# Shaping a nanobody against a bacterial DUF3870 domain

The surface this nanobody covers on a bacterial DUF3870 domain-containing protein spans several strands, part of a helix with the loop that follows it, and a stretch of the N-terminal tail. Nonpolar side chains lie among charged ones, and exposed backbone offers hydrogen bonds.

Target sequence: MATKRKNPLGGGKMKPAKDVIYVVGHARLPSETTAKQVYEILSLGLALDRETKRILEVSCTTLPPYGNEFIRELLLGKKIDEDFKTIGEEIRSHYICRTRNALLAALEDLLKRLREHEKRT

Starting nanobody: QVQLQESGGGLVQAGGSLRLSCAASGNISSSSTMGWYRQAPGKEREFVAAITSLGKTFYADSVKGRFTISRDNAKNTVYLQMNSLKPEDTAVYYCASFRTMYWGQGTQVTVSS

Computed backbone of the complex, before any changes:
């Protein structure tokens, strides 16, 4: 079977399944609007090294301006399972915001989902 | 679209050094965690090192103290300085951009005893 040539400038698109996994945790915020029973959802996404669980990238919804970069720098390089307690302590100490408890809950949800995935594999 | 081009691989004696380079298109390295993975024959690809957009570095235990990752944002390039090389370091080394989820094509490093 003939090998396909790559683009002259190199590189290929990553398929995050074997080396890097993406895990998402969620938490609800009580809505302050009076119109509908609609809750804000905070979603925390982590790109993890599959073997070590090291955090390689972070995204999160429903954070105030600049909050994403702040949380990203707190988390990058840590291992979500081994450093879970430390991550929580740093957020409680340095992230003073009404979304803090939702962020902590999303982290707990994320770790639960990761551990459930690991039990099936 | 992100494109990553590795260079600097080759054959080296155990105990020697190599410096890998990864040229990235645009300013992607300035906004992304960049890193290196490697794949030895018959093994799964494994994490080696990464550097954040603000310059924080982290390493696999197997290379800590021997390898140094760095970046030059003016050249949009990430480097991996590999010292005290061992036969176990023999692999194809892949540059990665984790914000955009792109791999380079890889560069072969072979460490002879």
């Amino acid at each position: 079977m003939a090998t396909k040539r790559k683009n002259p400038l190199g590189g290929g698109k990553m398929k995050p399944a074997k080396d890097v996994i993406y895990v998402v945790g969620h938490a609800r915020l009580p809505s302050e609007t009076t119109a509908k029973q609609v809750y804000e959802i905070l979603s925390l996404g982590l790109a993890l090294d599959r073997e070590t669980k090291r955090i390689l990238e972070v995204s999160c919804t429903t954070l105030p301006p600049y909050g994403n970069e702040f949380i990203r720098e707190l988390l990058l390089g840590k291992k979500i399972d081994e450093d879970f307690k430390t991550i929580g302590e740093e957020i409680r100490s340095h992230y003073i915001c009404r979304t803090r408890n939702a962020l902590l809950a999303a982290l707990e949800d994320l770790l639960k989902r990761l551990r459930e995935h690991e039990k099936r594999t | 679209q992100v494109q990553l081009q590795e260079s600097g691989g080759g054959l080296v004696q155990a105990g020697g050094s190599l410096r890998l380079s990864c040229a990235a298109s645009g300013n992607i390295s300035s906004s992304s965690t960049m890193g290196w993975y490697r794949q030895a024959p018959g093994k799964e690809r494994e994490f080696v090192a990464a550097i954040t957009s603000l310059g924080k570095t982290f390493y696999a235990d197997s290379v800590k103290g021997r390898f140094t990752i760095s970046r030059d944002n003016a050249k949009n390039t990430v480097y991996l300085q590999m010292n005290s090389l061992k036969p176990e370091d023999t692999a194809v080394y892949y540059c990665a951009s984790f914000r955009t989820m792109y791999w380079g094509q890889g560069t072969q490093v072979t460490v002879s005893s």

The nanobody's CDR1 loop meets the strand carrying target L56 and E57, while CDR2 lies against the helix and loop from target R72 to G77. CDR3 and the framework reach both the strands and the tail. Numbering is sequential along each chain, and residues belong to the nanobody unless marked as the target's.

All structures and outcomes here are computed, so they are plausible predictions that no measurement has confirmed. Each design is compared with the baseline, the best sequence so far, and its substitutions carry forward only if it improves on that baseline.

## 1. M101G

In CDR3, M101 rests against target M14, and their backbones share a hydrogen bond. Removing the side chain is computed to be neutral. Glycine only grazes target K13 and M14, while framework R45 gains a salt bridge to target D19 and some polar contacts elsewhere disappear. The methionine seems dispensable.

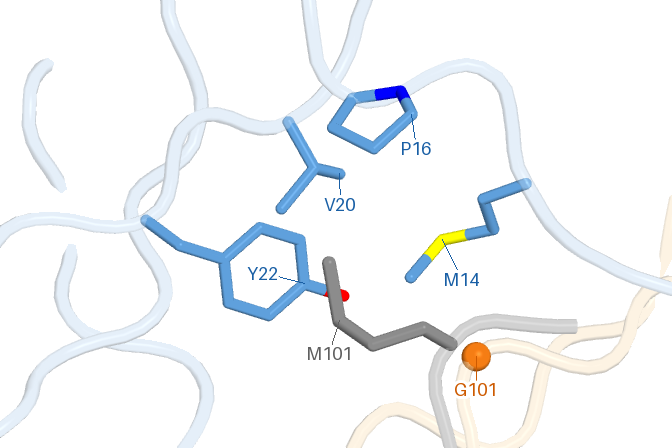
M101G beside target M14, P16, V20 and Y22, with the old side chain in gray, the new residue in orange and the target's residues in blue. Dashes in these pictures mark polar contacts in a single prediction; a bond that most other predictions lack is treated as absent in the text.

## 2. S32K+S97R

S32 in CDR1 lightly brushes target E57 and R72, as S97 in CDR3 does target M14. The pair is computed to be unfavorable. K32 hardly engages target E57, R97 finds no lasting partner, and the nanobody shifts, losing the hydrogen bond from S53 to target R72. Long cationic side chains may be hard to accommodate here, though either substitution could be responsible.

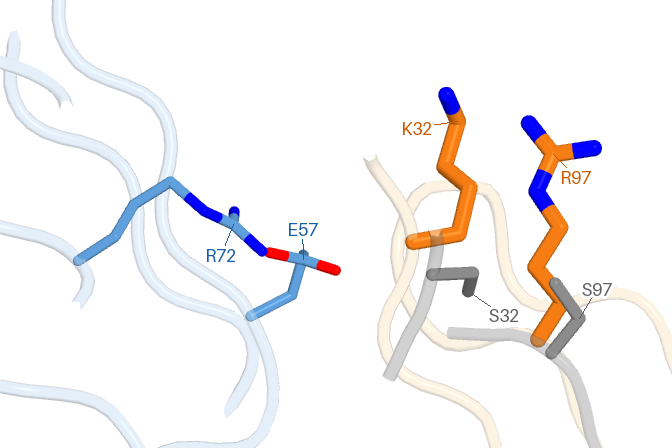
S32K+S97R with target E57 and R72.

## 3. I28V+T100D

Neither I28 in CDR1 nor T100 in CDR3 keeps in contact with the target. Together, the substitutions are computed to be favorable, and both enter the baseline.

The new residues also lack stable contacts. Elsewhere, Y94 meets target G10, F98 reaches target V20, and G104 forms a backbone hydrogen bond with target G11, while T33 and S53 lose their bonds to target R72. The benefit may come indirectly from loop conformation, and cannot be assigned to either substitution alone.

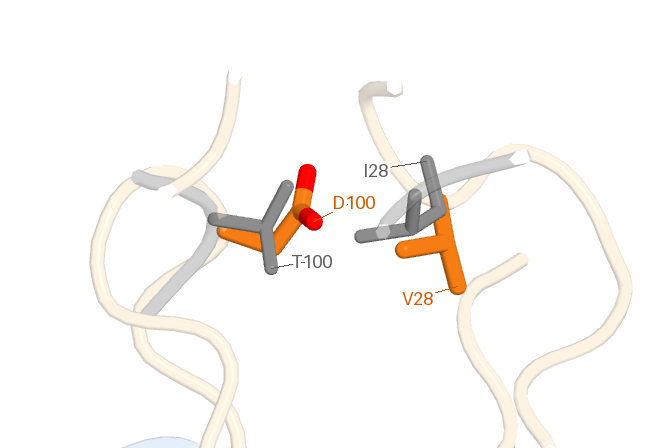
I28V+T100D, with no target residue near enough to draw.

## 4. F98Y+R99Q

In CDR3, F98 sits against target M14, V20 and L56, and R99 lies along target E57. This design is computed to be strongly unfavorable. The nanobody moves, and Y98 retains only target L56, while Q99 still touches target E57. A hydroxyl may suit the nonpolar patch poorly, and glutamine removes a positive charge beside an acid, but the two effects are not separated.

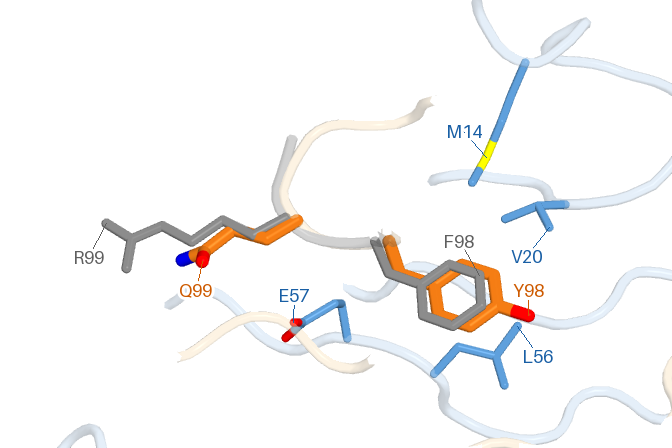
F98Y+R99Q with target M14, V20, L56 and E57.

## 5. F98M

Here F98, the ring against target M14, V20 and L56, changes alone. Methionine is computed to be unfavorable. It keeps only target L56, and the tail contacts of Y94 and G104 disappear. Since methionine is also nonpolar, the flat, rigid shape of phenylalanine probably matters as well as its hydrophobicity.

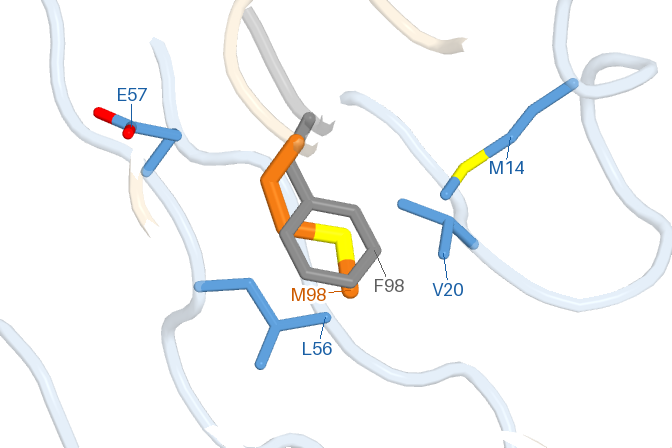
F98M with target M14, V20, L56 and E57.

## 6. M101G

In the current baseline, M101 touches target M14 and P16 and has its backbone bond to the former. Glycine is again computed to be neutral. It only skims the tail, and F98 loses target M14, while Y37 and R45 gain contacts with target D19 as W103 loses its own. This side of the interface appears able to rearrange at little cost.

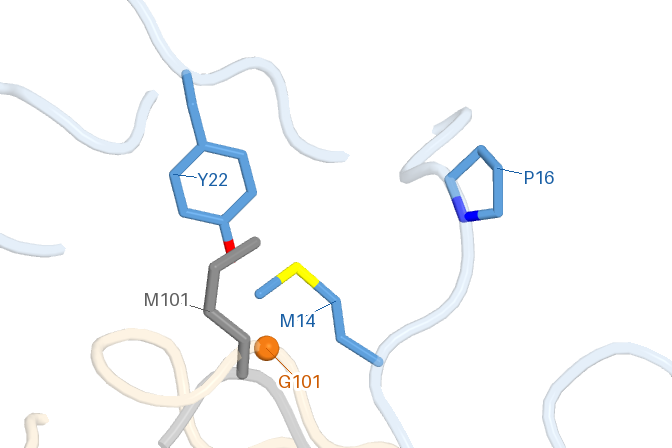
M101G with target M14, P16 and Y22.

## 7. T52S

T52 in CDR2 leans on target L76. The change to serine is computed to be favorable and joins I28V+T100D in the baseline.

S52 hydrogen-bonds to target E73, T33 regains its bond to target R72, and both T33 and Y37 settle against target L56. Dropping threonine's methyl group may free the hydroxyl to face the helix and let its neighbors fit more closely. The gain comes despite the loss of the Y94 and G104 tail contacts, suggesting that those are secondary.

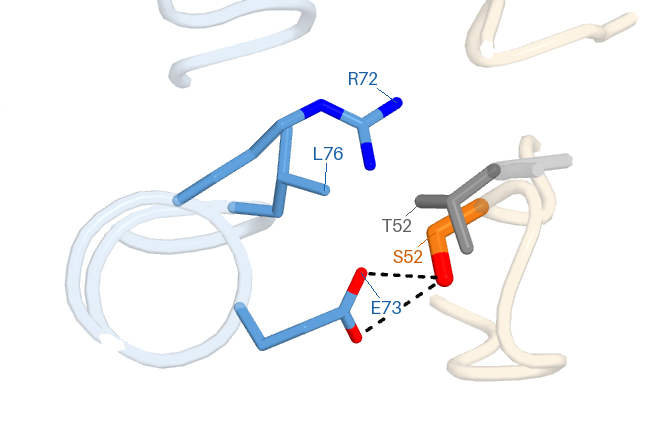
T52S with target R72, E73 and L76.

## 8. S30P

S30 in CDR1 has no regular partner on the target. Proline is computed to make no appreciable difference. It also stays clear of the surface, although K56 gains contact with target E73. The loop apparently tolerates a more constrained backbone here without profiting from it.

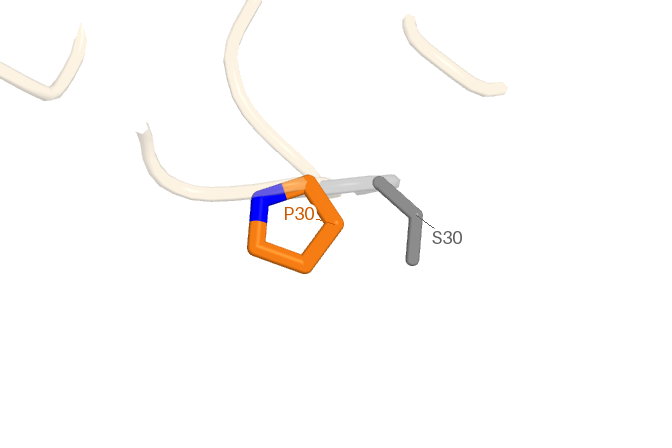
S30P, with no target residue close enough to show.

## 9. S52N+F98W

S52 hydrogen-bonds to target E73, and F98 now rests on target L56 alone. Enlarging both is computed to be strongly unfavorable. The nanobody can no longer be placed reliably, so its new contacts are unknown. Crowding at either site is a plausible cause.

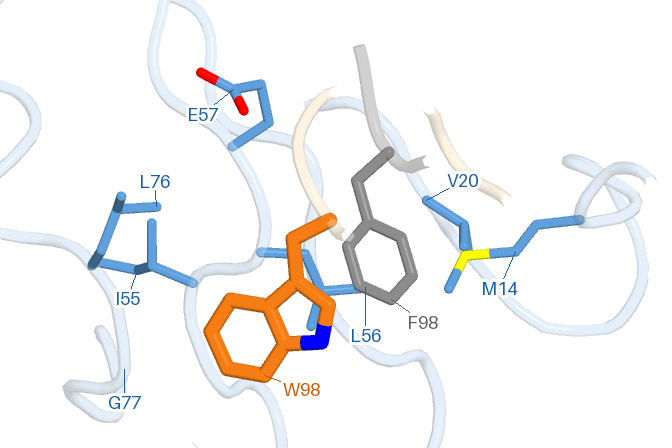
F98W with target M14, V20, I55, L56, E57, L76 and G77.

## 10. T57A

T57 lies between two CDR2 residues that touch the target, but makes no persistent contact itself. With alanine, the computed outcome is essentially unchanged, and so are the contacts. Threonine's hydroxyl and branching seem to contribute little here.

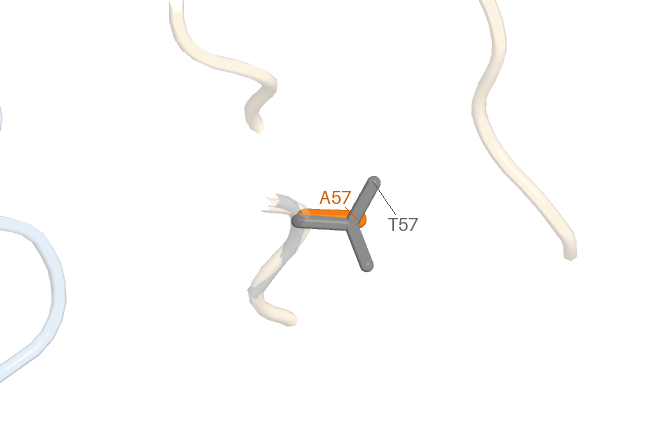
T57A, with no target residue within drawing range.

## 11. Y102G

Y102 in CDR3 lies against target P8 in the tail. Deleting its ring is computed to be neutral. Glycine just brushes target M14, and the nanobody shifts, bringing Y37 onto target V20 and W103 onto target A17. These contacts may compensate, or the ring may have added little to begin with.

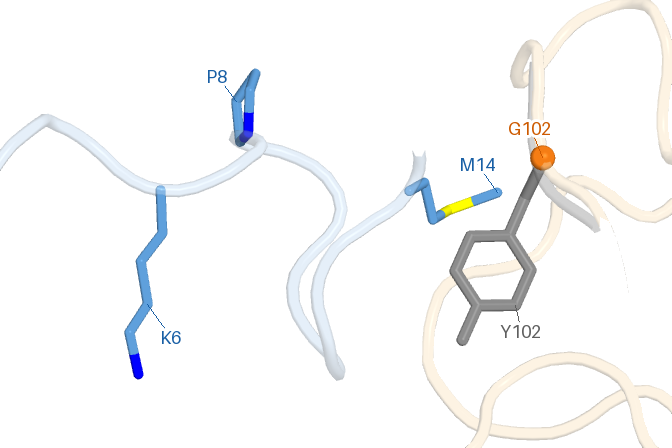
Y102G with target K6, P8 and M14.

## 12. F58R

F58 in CDR2 spans target R54, L56, L76 and G77, linking the strand to the loop. Arginine is computed to be highly unfavorable.

R58 keeps the loop contacts and hydrogen-bonds to the backbone of target L76, but leaves the strand and puts its positive charge near target K78. The nanobody shifts, breaking the bonds from T33 to target R72 and from K56 to target L76. Lost nonpolar packing and charge repulsion probably outweigh the new bond.

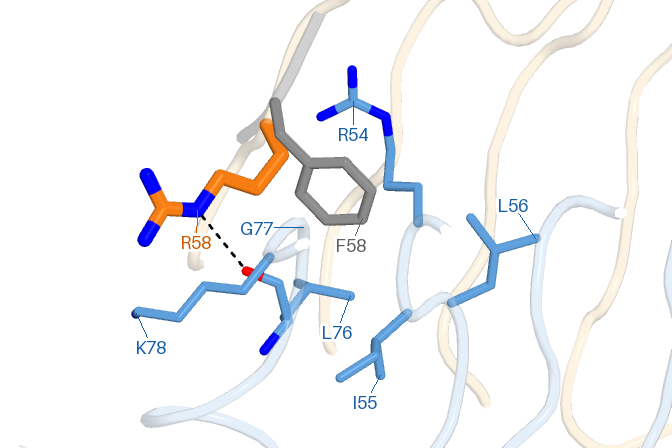
F58R with target R54, I55, L56, L76, G77 and K78.

## 13. Y59F+D100S

Y59 in CDR2 makes only glancing contact with target R54, and D100 has no steady partner. The combination is computed to be neutral. F59 hydrogen-bonds to target R54 through its backbone, which needs no tyrosine hydroxyl, and S100 remains unengaged. A negative charge at position 100 does not appear essential.

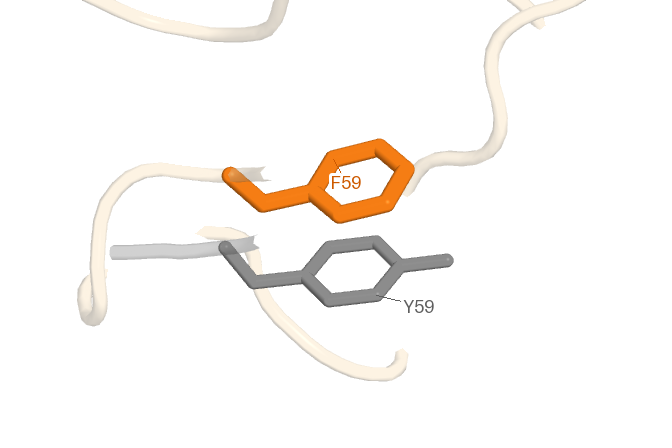
Y59F, with no target residue drawn nearby.

## 14. D100E

D100, without a lasting target contact, now changes alone to a longer acid. The computed result is level with the baseline. Glutamate finds no partner either, which probably explains why the added reach brings nothing.

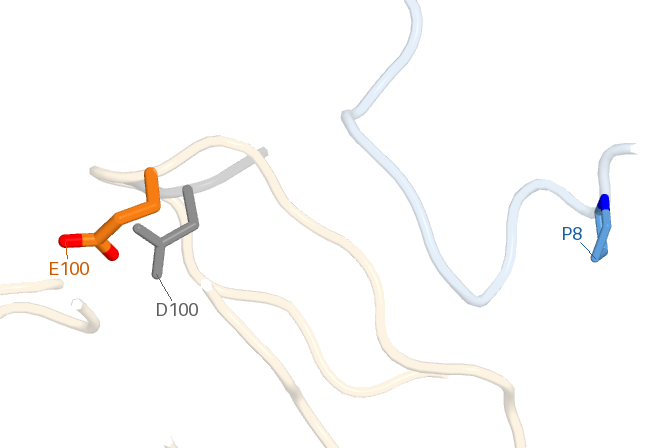
D100E with target P8.

## 15. T33L+F58Y

T33 in CDR1 touches target L56 and hydrogen-bonds to its backbone, as well as to target E57 and R72. F58 covers target R54, L56, L76 and G77. Replacing both is computed to be strongly unfavorable.

L33 touches target L56 and L76 but makes none of the old hydrogen bonds. Y58 bonds to the backbone of target L76 and loses the strand. As the nanobody moves, framework Y37 and F47 also leave target L56. Either the lost polar network or the displaced ring could account for the cost.

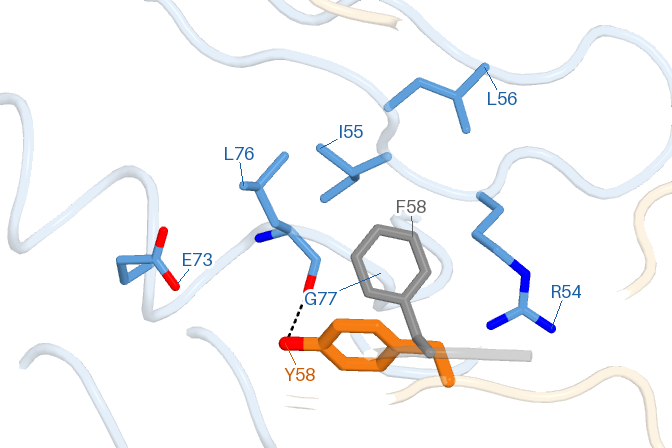
F58Y with target R54, I55, L56, E73, L76 and G77.

## 16. L54V

L54 in CDR2 rests against target E73 on the helix. Shortening it to valine is computed to be neutral. V54 preserves the contact, suggesting that this spot does not need leucine's full length.

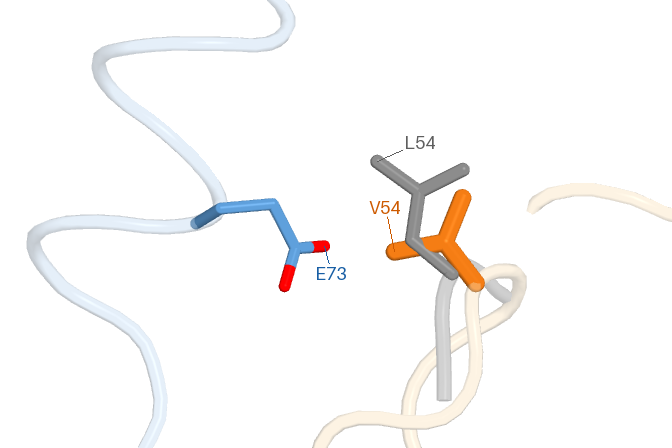
L54V with target E73.

## 17. S31E+R99K

S31 in CDR1 bonds through its backbone to target R72. R99, close to that same arginine, forms a salt bridge with target E57 and a hydrogen bond to the backbone of target V58. The pair is computed to be neither favorable nor unfavorable.

E31 keeps its backbone bond. K99 still touches target E57 but loses the salt bridge and hydrogen bond, while framework E44 gains a salt bridge to target R50. The specific bonds of R99 may be dispensable, or offset by the other changes.

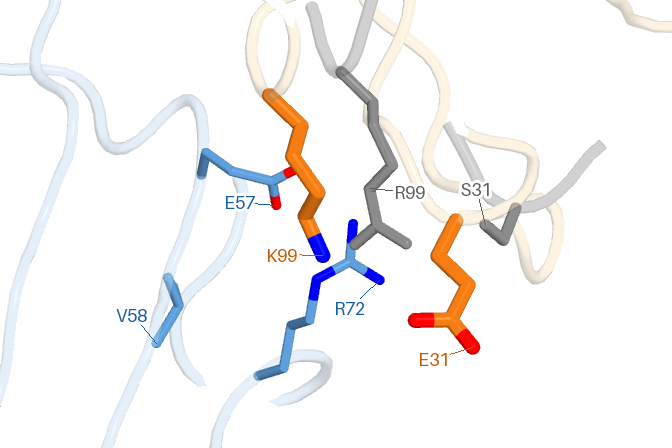
S31E+R99K with target E57, V58 and R72.

## 18. T33K

This substitution isolates T33, with its hydrogen bonds to target L56, E57 and R72. Lysine is computed to be very unfavorable, and no dependable arrangement of the complex emerges. A long cation probably cannot reproduce the close bonds of a small hydroxyl, and it may also be repelled by target R72.

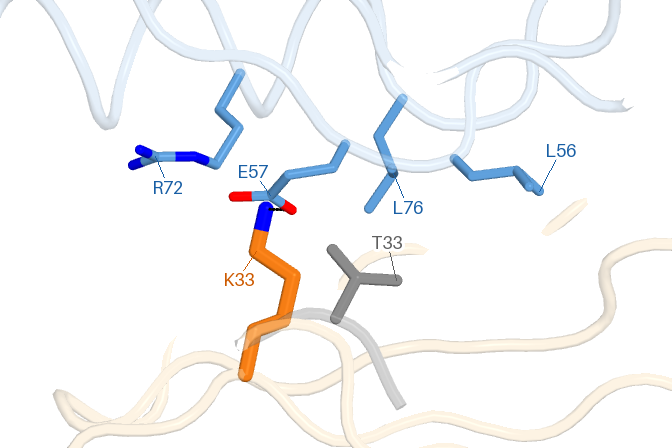
T33K with target L56, E57, R72 and L76.

## 19. Y102R

Y102, resting on target P8, is exchanged for a charged residue. The substitution is computed to be neutral. R102 grazes target L9 and M14, and M101 loses its packing on the latter. Meanwhile Y37 reaches target V20, and the backbone of F98 bonds to target Y22. As with glycine at this position, the contacts near the tail seem interchangeable.

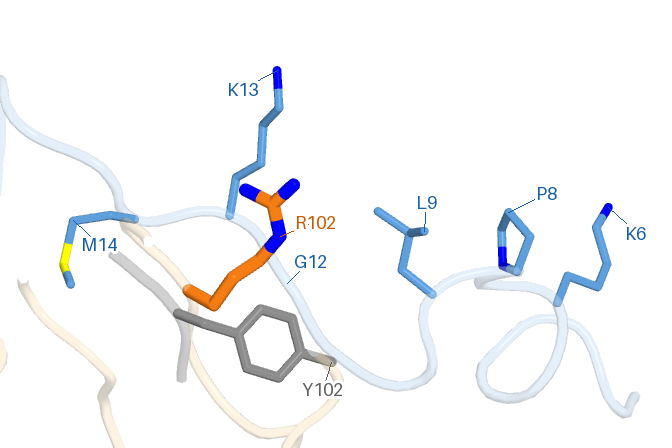
Y102R with target K6, P8, L9, G12, K13 and M14.

## What this target wants from a binder

The best design carries I28V+T52S+T100D. It is computed to be favorable relative to the starting nanobody, and its interface is predicted with confidence.

Final nanobody: QVQLQESGGGLVQAGGSLRLSCAASGNVSSSSTMGWYRQAPGKEREFVAAISSLGKTFYADSVKGRFTISRDNAKNTVYLQMNSLKPEDTAVYYCASFRDMYWGQGTQVTVSS

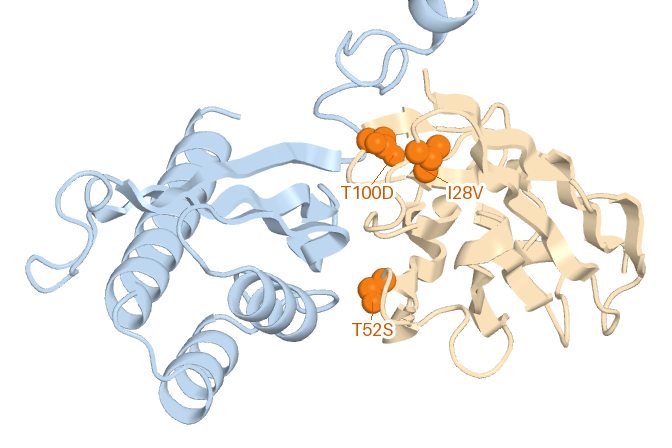
The final complex, with the target in pale blue, the nanobody in pale orange and the side chains changed by I28V+T52S+T100D as orange spheres.

The predictions favor an interface centered on target L56, which T33, Y37, F47, F58 and F98 surround. Position 33 appears to need a small side chain that can hydrogen-bond to the strand and helix, as threonine does. Phenylalanine is the best residue tried at both 58 and 98, outperforming arginine at the former and methionine at the latter. At 52, the predictions prefer serine, whose compact hydroxyl reaches target E73.

They argue against lysine at 33 and against arginine at 58, near target K78. Leucine at 33, asparagine at 52, tyrosine at 58 or 98, tryptophan at 98, glutamine at 99 and long cations at 32 and 97 also call for caution, although each was tried only as part of a pair.

Positions 30, 31, 54, 57, 59 and 100 accept the alternatives tried, as do 101 and 102 beside the tail, and 99 accepts lysine alongside S31E. Overall, the predictions favor preserving the aromatic packing and close hydrogen bonds around target L56, and making small adjustments in the surrounding loops.